Interviewer: What surface does this 69-residue minibinder cover?

Designer: It covers two helices and the edge of a strand on a C-type lectin domain-containing protein from Otophysi fish, a patch that mixes hydrophobic and charged side chains. Every structure and outcome here is a computed prediction, with nothing measured in an assay.

Interviewer: The target sequence is: MYLFMTLFRLLLEGWKYFSSSLYYISTEKKSWSESRQDCRDRGADLLIINSIEEQEFINKEFGSTEAWIGLTDAVTEGIWKWMDGSVLTTEFWWTGEPNDYGGDEDCVITGFHNARFGSSTWADYPCHHSEFWICEKGVTEL

The starting binder, our first working design, is: MKKVIIKIMKEKIGGKSYFLVRASNKGRDIGALVPPMKEKKEELIKIAEEIAELAKEKGYDEADIEIVQ

The predicted pose of the binder on its target:
Amino acid sequence: MYLFMTLFRLLLEGWKYFSSSLYYISTEKKSWSESRQDCRDRGADLLIINSIEEQEFINKEFGSTEAWIGLTDAVTEGIWKWMDGSVLTTEFWWTGEPNDYGGDEDCVITGFHNARFGSSTWADYPCHHSEFWICEKGVTEL
Amino acid sequence: MKKVIIKIMKEKIGGKSYFLVRASNKGRDIGALVPPMKEKKEELIKIAEEIAELAKEKGYDEADIEIVQ
């Protein structure tokens, strides 16, 4: 009962609820770091994708909008980690992504513009690029 | 006049069918709620009614509920 009232308020504020998490997509573009800070200011963090169902929900709800998610190798070059410190295990890279690590820090978007079908829609972009972003917060963190 | 439409609909996510509640204003998607599995249709209607009442408190002039499919 109390949980529903909180969810109803957040739904009207632009959040989407699925499988014990709330999701929000920005209406403006920022760098990866600025995007993460915006999520944290909302009591959330950048999206962590744990399953095909979650990835498909994101694709369905946010379509082909390229958006930052909480995956980067900027801390340790060549090692992709989620914002909770976990190492990447379940992957949804678009074909040919990522294919090298150059000298630049790389961050991950979902909704890659070339990924027209299927669930695998990730690409690595320069972290200073301005993109939309997706925040996630767990229901227990309400 | 600020109006929200609250739809109860059935959609597939990850190969599974879900009943969900969507809120929109002038065709713009505001938010979505996929409730926990096994929610009865009657519970979804009550959820939509509560969202409609909350929307009026948040400054919407009208809140309509539509059952789709």

Binder L33, on the third strand, rests against target L7, F8 and Y17. What does L33K do?

Designer: Predicted binding is far weaker, and the binder has no reliable placement. Burying a charge among those hydrophobic side chains is probably costly.

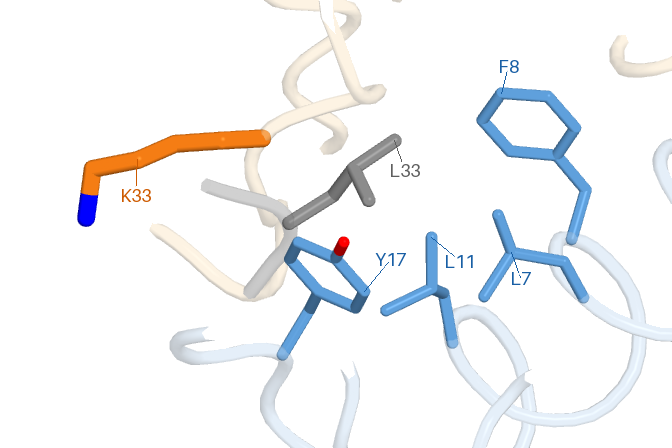
L33K beside target L7, F8, L11 and Y17, with the old side chain gray, the new one orange and target residues blue. The close-ups each come from a single predicted structure, whose polar contacts are dashed; a bond that most other predictions lack is treated as absent in the text.

Interviewer: On the binder's helix, I47 touches target F8, while L54 touches target F8, R9 and L12. What about I47V with L54K?

Designer: That scores below the working design, and its position on the target is uncertain. Lysine may be repelled by target R9, or valine may cover F8 less well, but the pair cannot be separated.

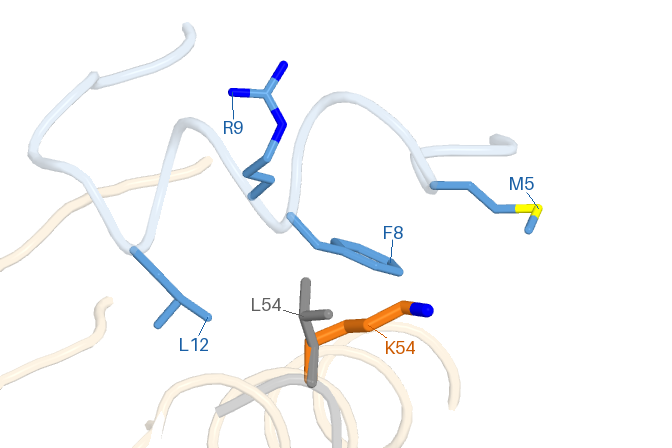
L54K with target M5, F8, R9 and L12.

Interviewer: Binder R22, on the second strand, forms a salt bridge with target E61, and the binder's helical I51 meets target F8 and L12. How do R22H and I51Y fare?

Designer: The design falls far below the working one, with no dependable pose. Losing the salt bridge could be responsible, as could crowding by tyrosine.

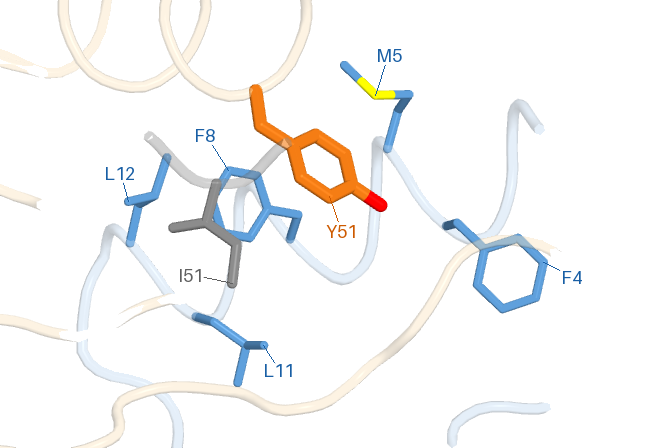
I51Y among target F4, M5, F8, L11 and L12.

Interviewer: Binder E11, on the first strand, pairs with target K60. Binder A32, on the third, touches target K16 and makes a backbone hydrogen bond with Y17. What follows from E11V and A32F?

Designer: Much weaker predicted binding, and no settled arrangement. Valine cannot keep the salt bridge, and phenylalanine may push the paired strands apart. Either might be enough.

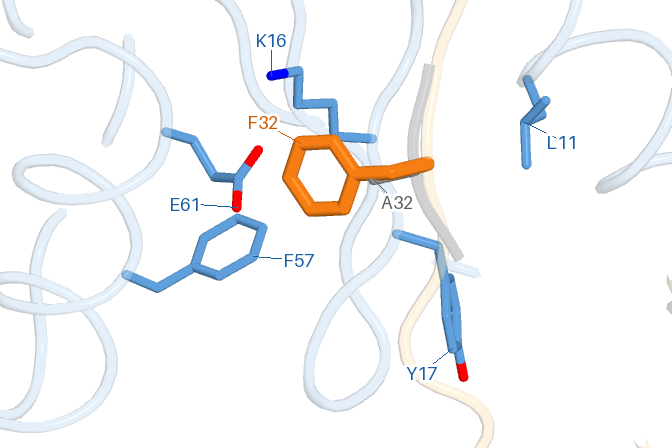
A32F laid onto the earlier pose, with target L11, K16, Y17, F57 and E61.

Interviewer: In the binder's helix, A55 sits against target L12. And A55L?

Designer: It scores far below the working design. No clear pose emerges, so I can only infer that the space beside target L12 is too tight for leucine.

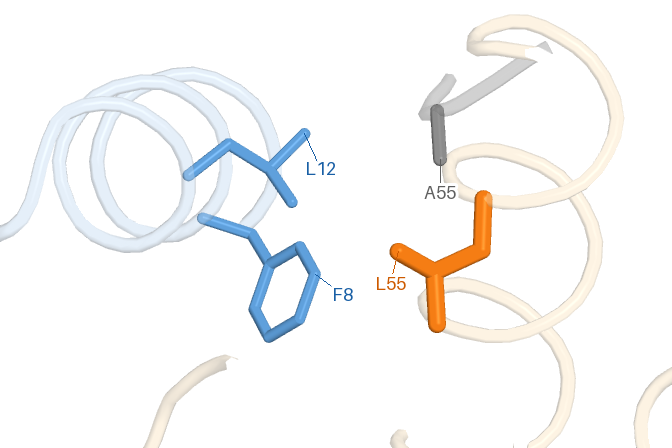
A55L next to target F8 and L12.

Interviewer: Back at binder L54, which lies against target F8, R9 and L12, what does L54V do?

Designer: Predicted binding is far stronger, and this becomes the working design. Valine keeps those neighbours and adds target M5. Binder I30 trades its contact with target L12 for a backbone hydrogen bond to target G14, and binder K58 gains a salt bridge with target E13. The shorter side chain may let the helices settle together better.

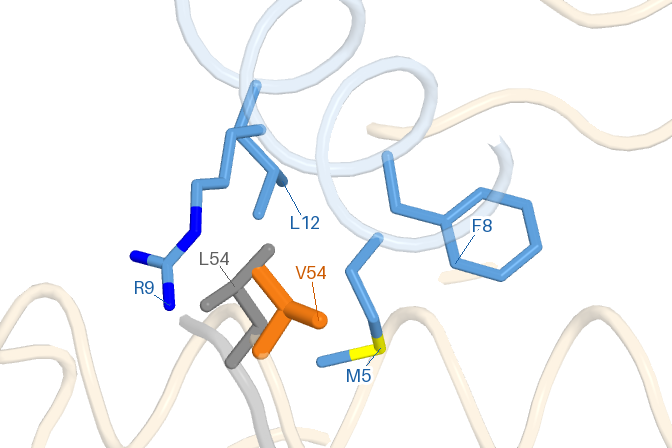
L54V facing target M5, F8, R9 and L12.

Interviewer: Binder V34, on the third strand, bonds to the backbone of target Y17 and touches F18. Suppose V34I comes with A55W, at the alanine against target L12?

Designer: The pair scores far below the working design and cannot be placed with confidence. I suspect the tryptophan, since leucine alone is already costly there, but the isoleucine's share is unknown.

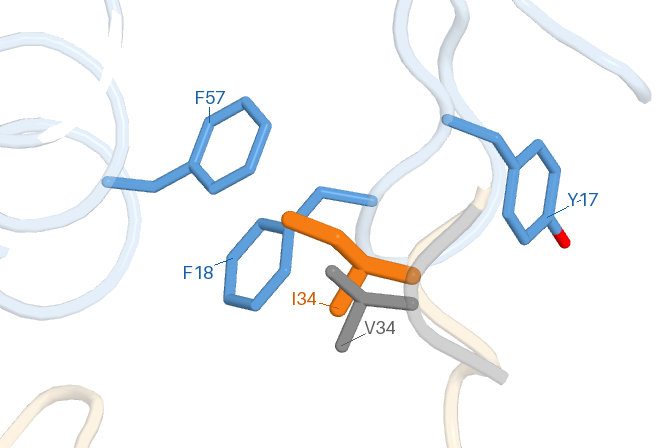
V34I laid onto the earlier pose, with target Y17, F18 and F57.

Interviewer: What about A32P, at the binder alanine that touches target K16 and pairs with Y17?

Designer: Predicted binding drops sharply, leaving no trustworthy pose. Proline lacks a backbone amide hydrogen and fits strands poorly, so it probably disrupts the pairing.

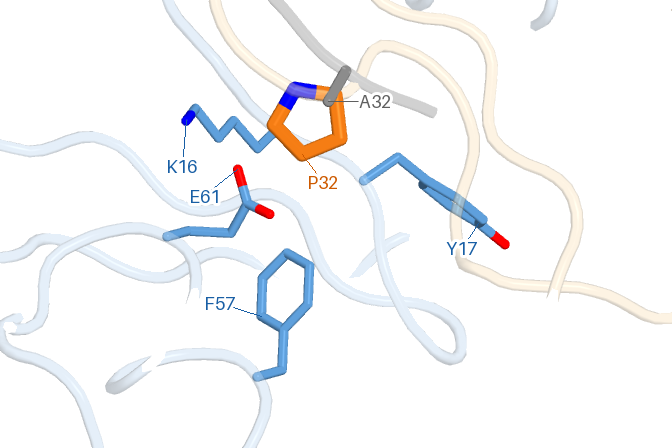
A32P laid onto the earlier pose, with target K16, Y17, F57 and E61.

Interviewer: Next come V34F and E39W. Binder V34 contacts target Y17 and F18, while binder E39, in a loop, has no consistent partner.

Designer: This design scores above the working one, so both changes carry forward. Binder F34 retains the valine's contacts and also reaches target F57 and E61, although binder E11 loses its salt bridge to target K60. Binder W39 makes no steady contact. The larger ring covering an aromatic patch is a plausible explanation, though neither change is tested alone.

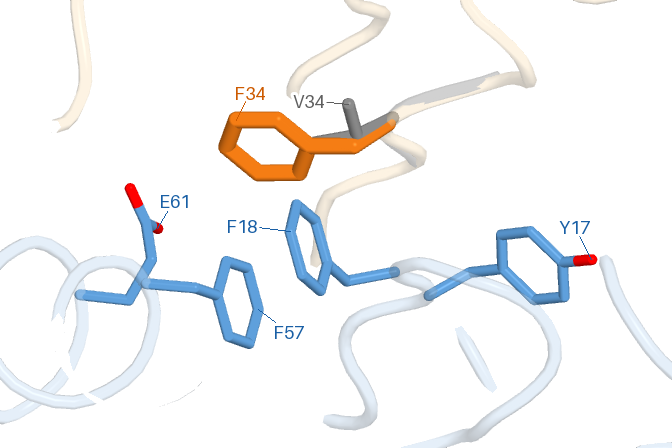
V34F with target Y17, F18, F57 and E61.

Interviewer: On the binder's helix, E50 leans on target F8, and E57 grazes target M5 and R9. What happens with E50K and E57R?

Designer: Predicted binding is about level, and the working design stays. Binder K50 still leans on target F8, and R57 only brushes target M5. Taken together, these two charges appear to matter little.

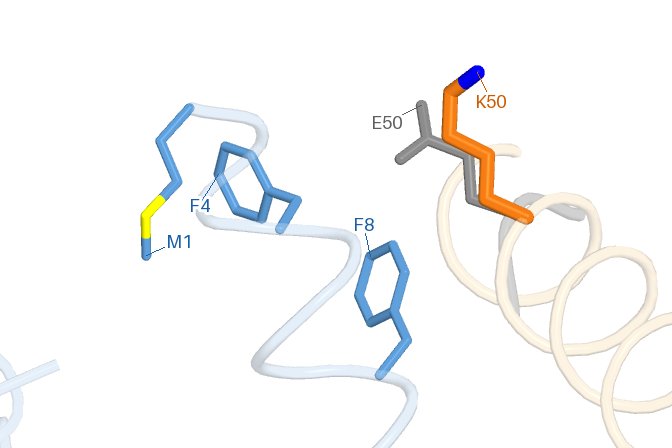
E50K near target M1, F4 and F8.

Interviewer: Binder Y18, on the second strand, touches target F18, and binder I30, on the third, bonds to the backbone of target G14. How do Y18M and I30Y do?

Designer: They score far below the working design. Methionine has no lasting contact, tyrosine just skims target L11, and binder I13 comes away from target E56, F57 and K60. Either change could be unseating the sheet.

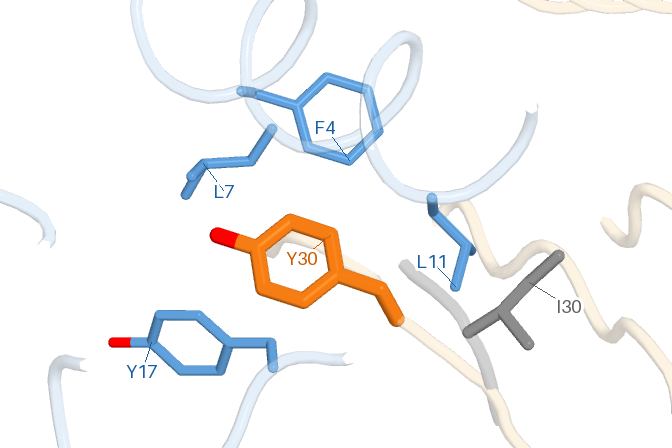
I30Y with target F4, L7, L11 and Y17, the old binder laid onto the new pose.

Interviewer: Binder A23, on the second strand, only just reaches target L12. What does A23F give?

Designer: Far weaker predicted binding. The ring meets target L11, but binder L33 loses that same residue, and binder K58 loses target L12. The added bulk seems to displace existing packing.

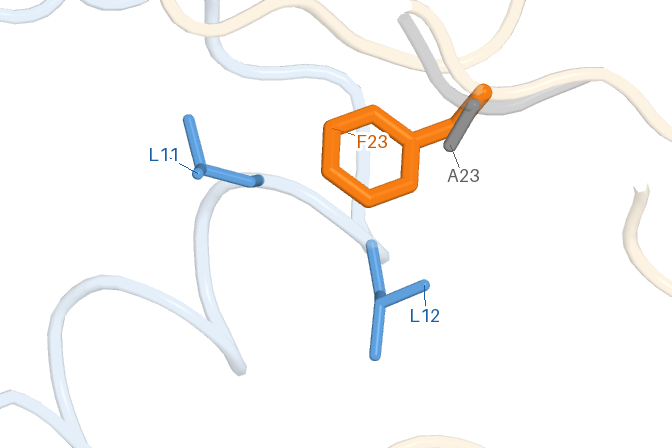
A23F beside target L11 and L12.

Interviewer: In the working design, binder L33 lies against target L11 and Y17. And L33I?

Designer: It scores about the same, so leucine stays. Isoleucine touches target L7 and F8 as well, without any clear benefit. Set beside the lysine result, this suggests that hydrophobic character matters more here than exact branching.

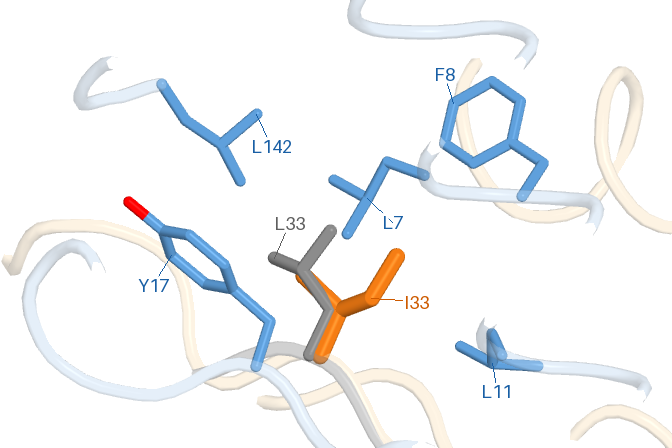
L33I among target L7, F8, L11, Y17 and L142.

Interviewer: Binder R22 pairs with target E61, and binder F34 covers target F18, F57 and E61. What about R22N with F34I?

Designer: Predicted binding is much weaker, and the placement becomes doubtful. A charge and an aromatic ring disappear from the same area around target E61, so either loss, or both, may be to blame.

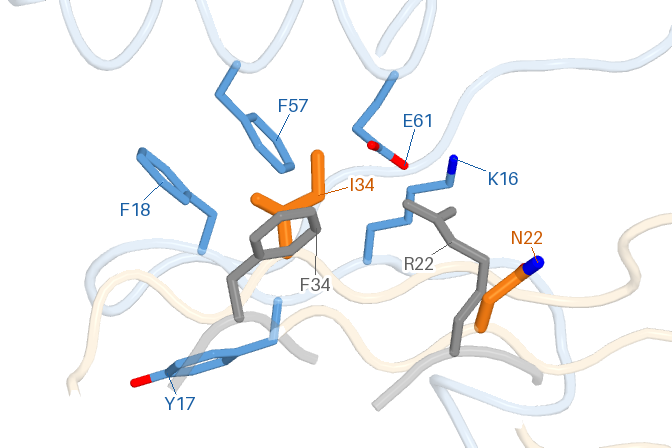
F34I and R22N laid onto the earlier pose, with target K16, Y17, F18, F57 and E61.

Interviewer: Binder G14, in a loop, lightly touches target E56. What is the effect of G14D?

Designer: The design lands far below the working one. Aspartate finds no steady partner and the binder shifts, with its I13 leaving target E56 and F57 and its V21 meeting target F4 and F8. Repulsion from target E56 is one possible cause, and the loop may also need glycine's flexibility.

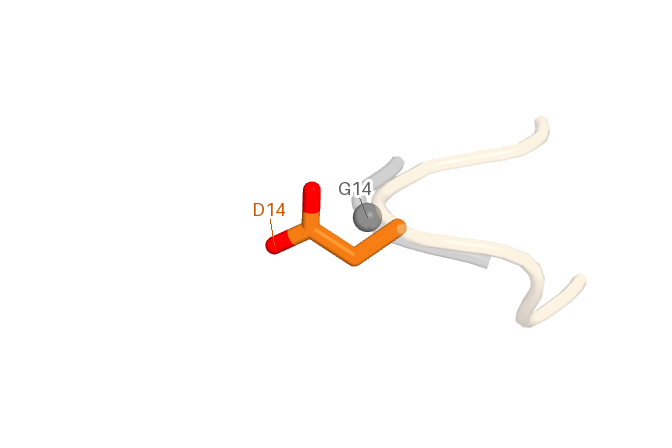
G14D, the old binder laid onto the new pose, with no target residue close enough to draw.

Interviewer: Binder P35, at the end of the third strand, has no regular contact with the target. How does P35L fare?

Designer: Predicted binding is stronger, making this the working design. Leucine rests on the target's terminal L142, binder E11 regains its salt bridge with target K60, and binder I13 returns to target F18. The hydrophobic contact probably helps, and removing proline may also relax the strand.

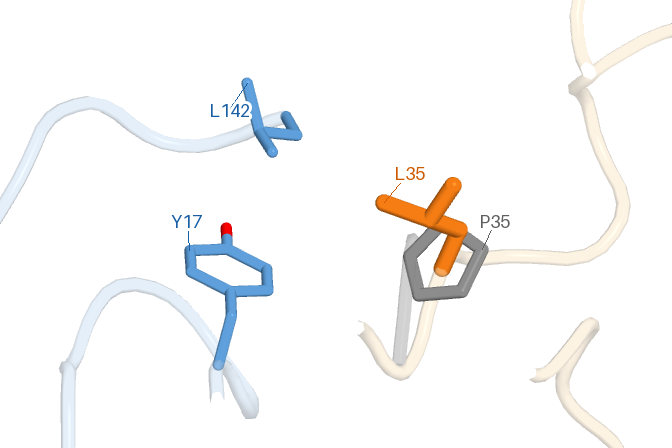
P35L with target Y17 and L142.

Interviewer: Binder L33 now touches target L7 and Y17, and binder V54 touches target M5, F8, R9 and L12. What do L33P and V54A do?

Designer: They score far below the working design, with no convincing pose. Proline may distort the pairing strand, and alanine may leave a gap between the helices. Their effects cannot be told apart.

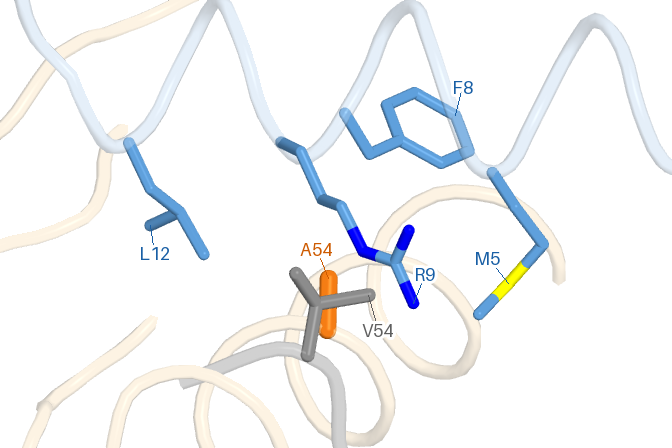
V54A facing target M5, F8, R9 and L12.

Interviewer: And L35H, at the binder leucine resting on target L142?

Designer: Predicted binding weakens greatly. Histidine holds no steady contact, while binder I51 loses target L11 and binder K58 loses target R9. Since histidine also replaces the original proline, leucine's advantage probably lies in its hydrophobic side chain.

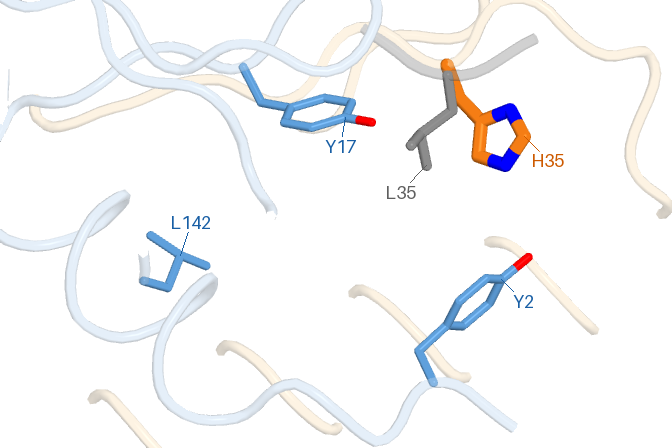
L35H near target Y2, Y17 and L142.

Interviewer: Which design ranks highest overall?

Designer: The one carrying V34F, P35L, E39W and L54V, whose predicted binding is far stronger than the start's. Its sequence is: MKKVIIKIMKEKIGGKSYFLVRASNKGRDIGALFLPMKWKKEELIKIAEEIAEVAKEKGYDEADIEIVQ

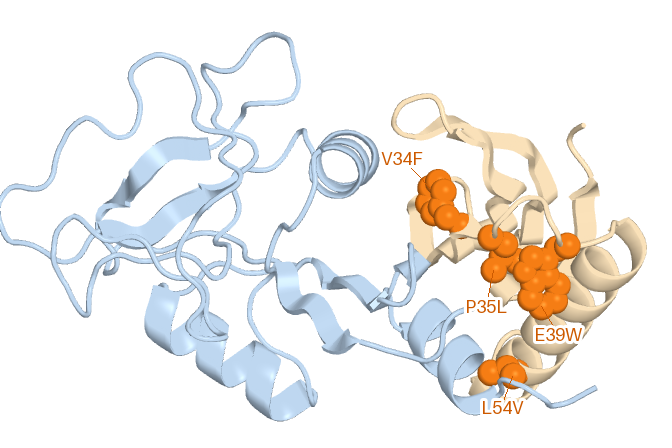
The whole final complex, target pale blue and binder pale orange, with side chains that differ from the start as orange spheres.

Interviewer: So what does this target want from a binder?

Designer: The predictions favor a strand that pairs with the target's backbone, through binder I30 to target G14 and binder A32 and F34 to target Y17. Along it they favor alanine at 32, leucine or isoleucine at 33, and leucine at 35 against target L142. Phenylalanine at 34 appears to suit target F18 and F57, though it arrives together with binder W39, which also contacts target L142 in the final complex.

On the binder's helix, they favor compact hydrophobic side chains over target F8 and L12: valine at 54 and alanine at 55, alongside isoleucines at 47 and 51. Binder I13 and Y18 help cover target F18. Around the rim, binder E11, R22, D29 and K58 form modelled salt bridges with target K60, E61, K16 and E13 respectively, although no single change isolates their value.

The predictions disfavor bulk at binder positions 23 and 55, proline within the pairing strand, lysine at 33, histidine at 35, and aspartate in place of the loop glycine at 14.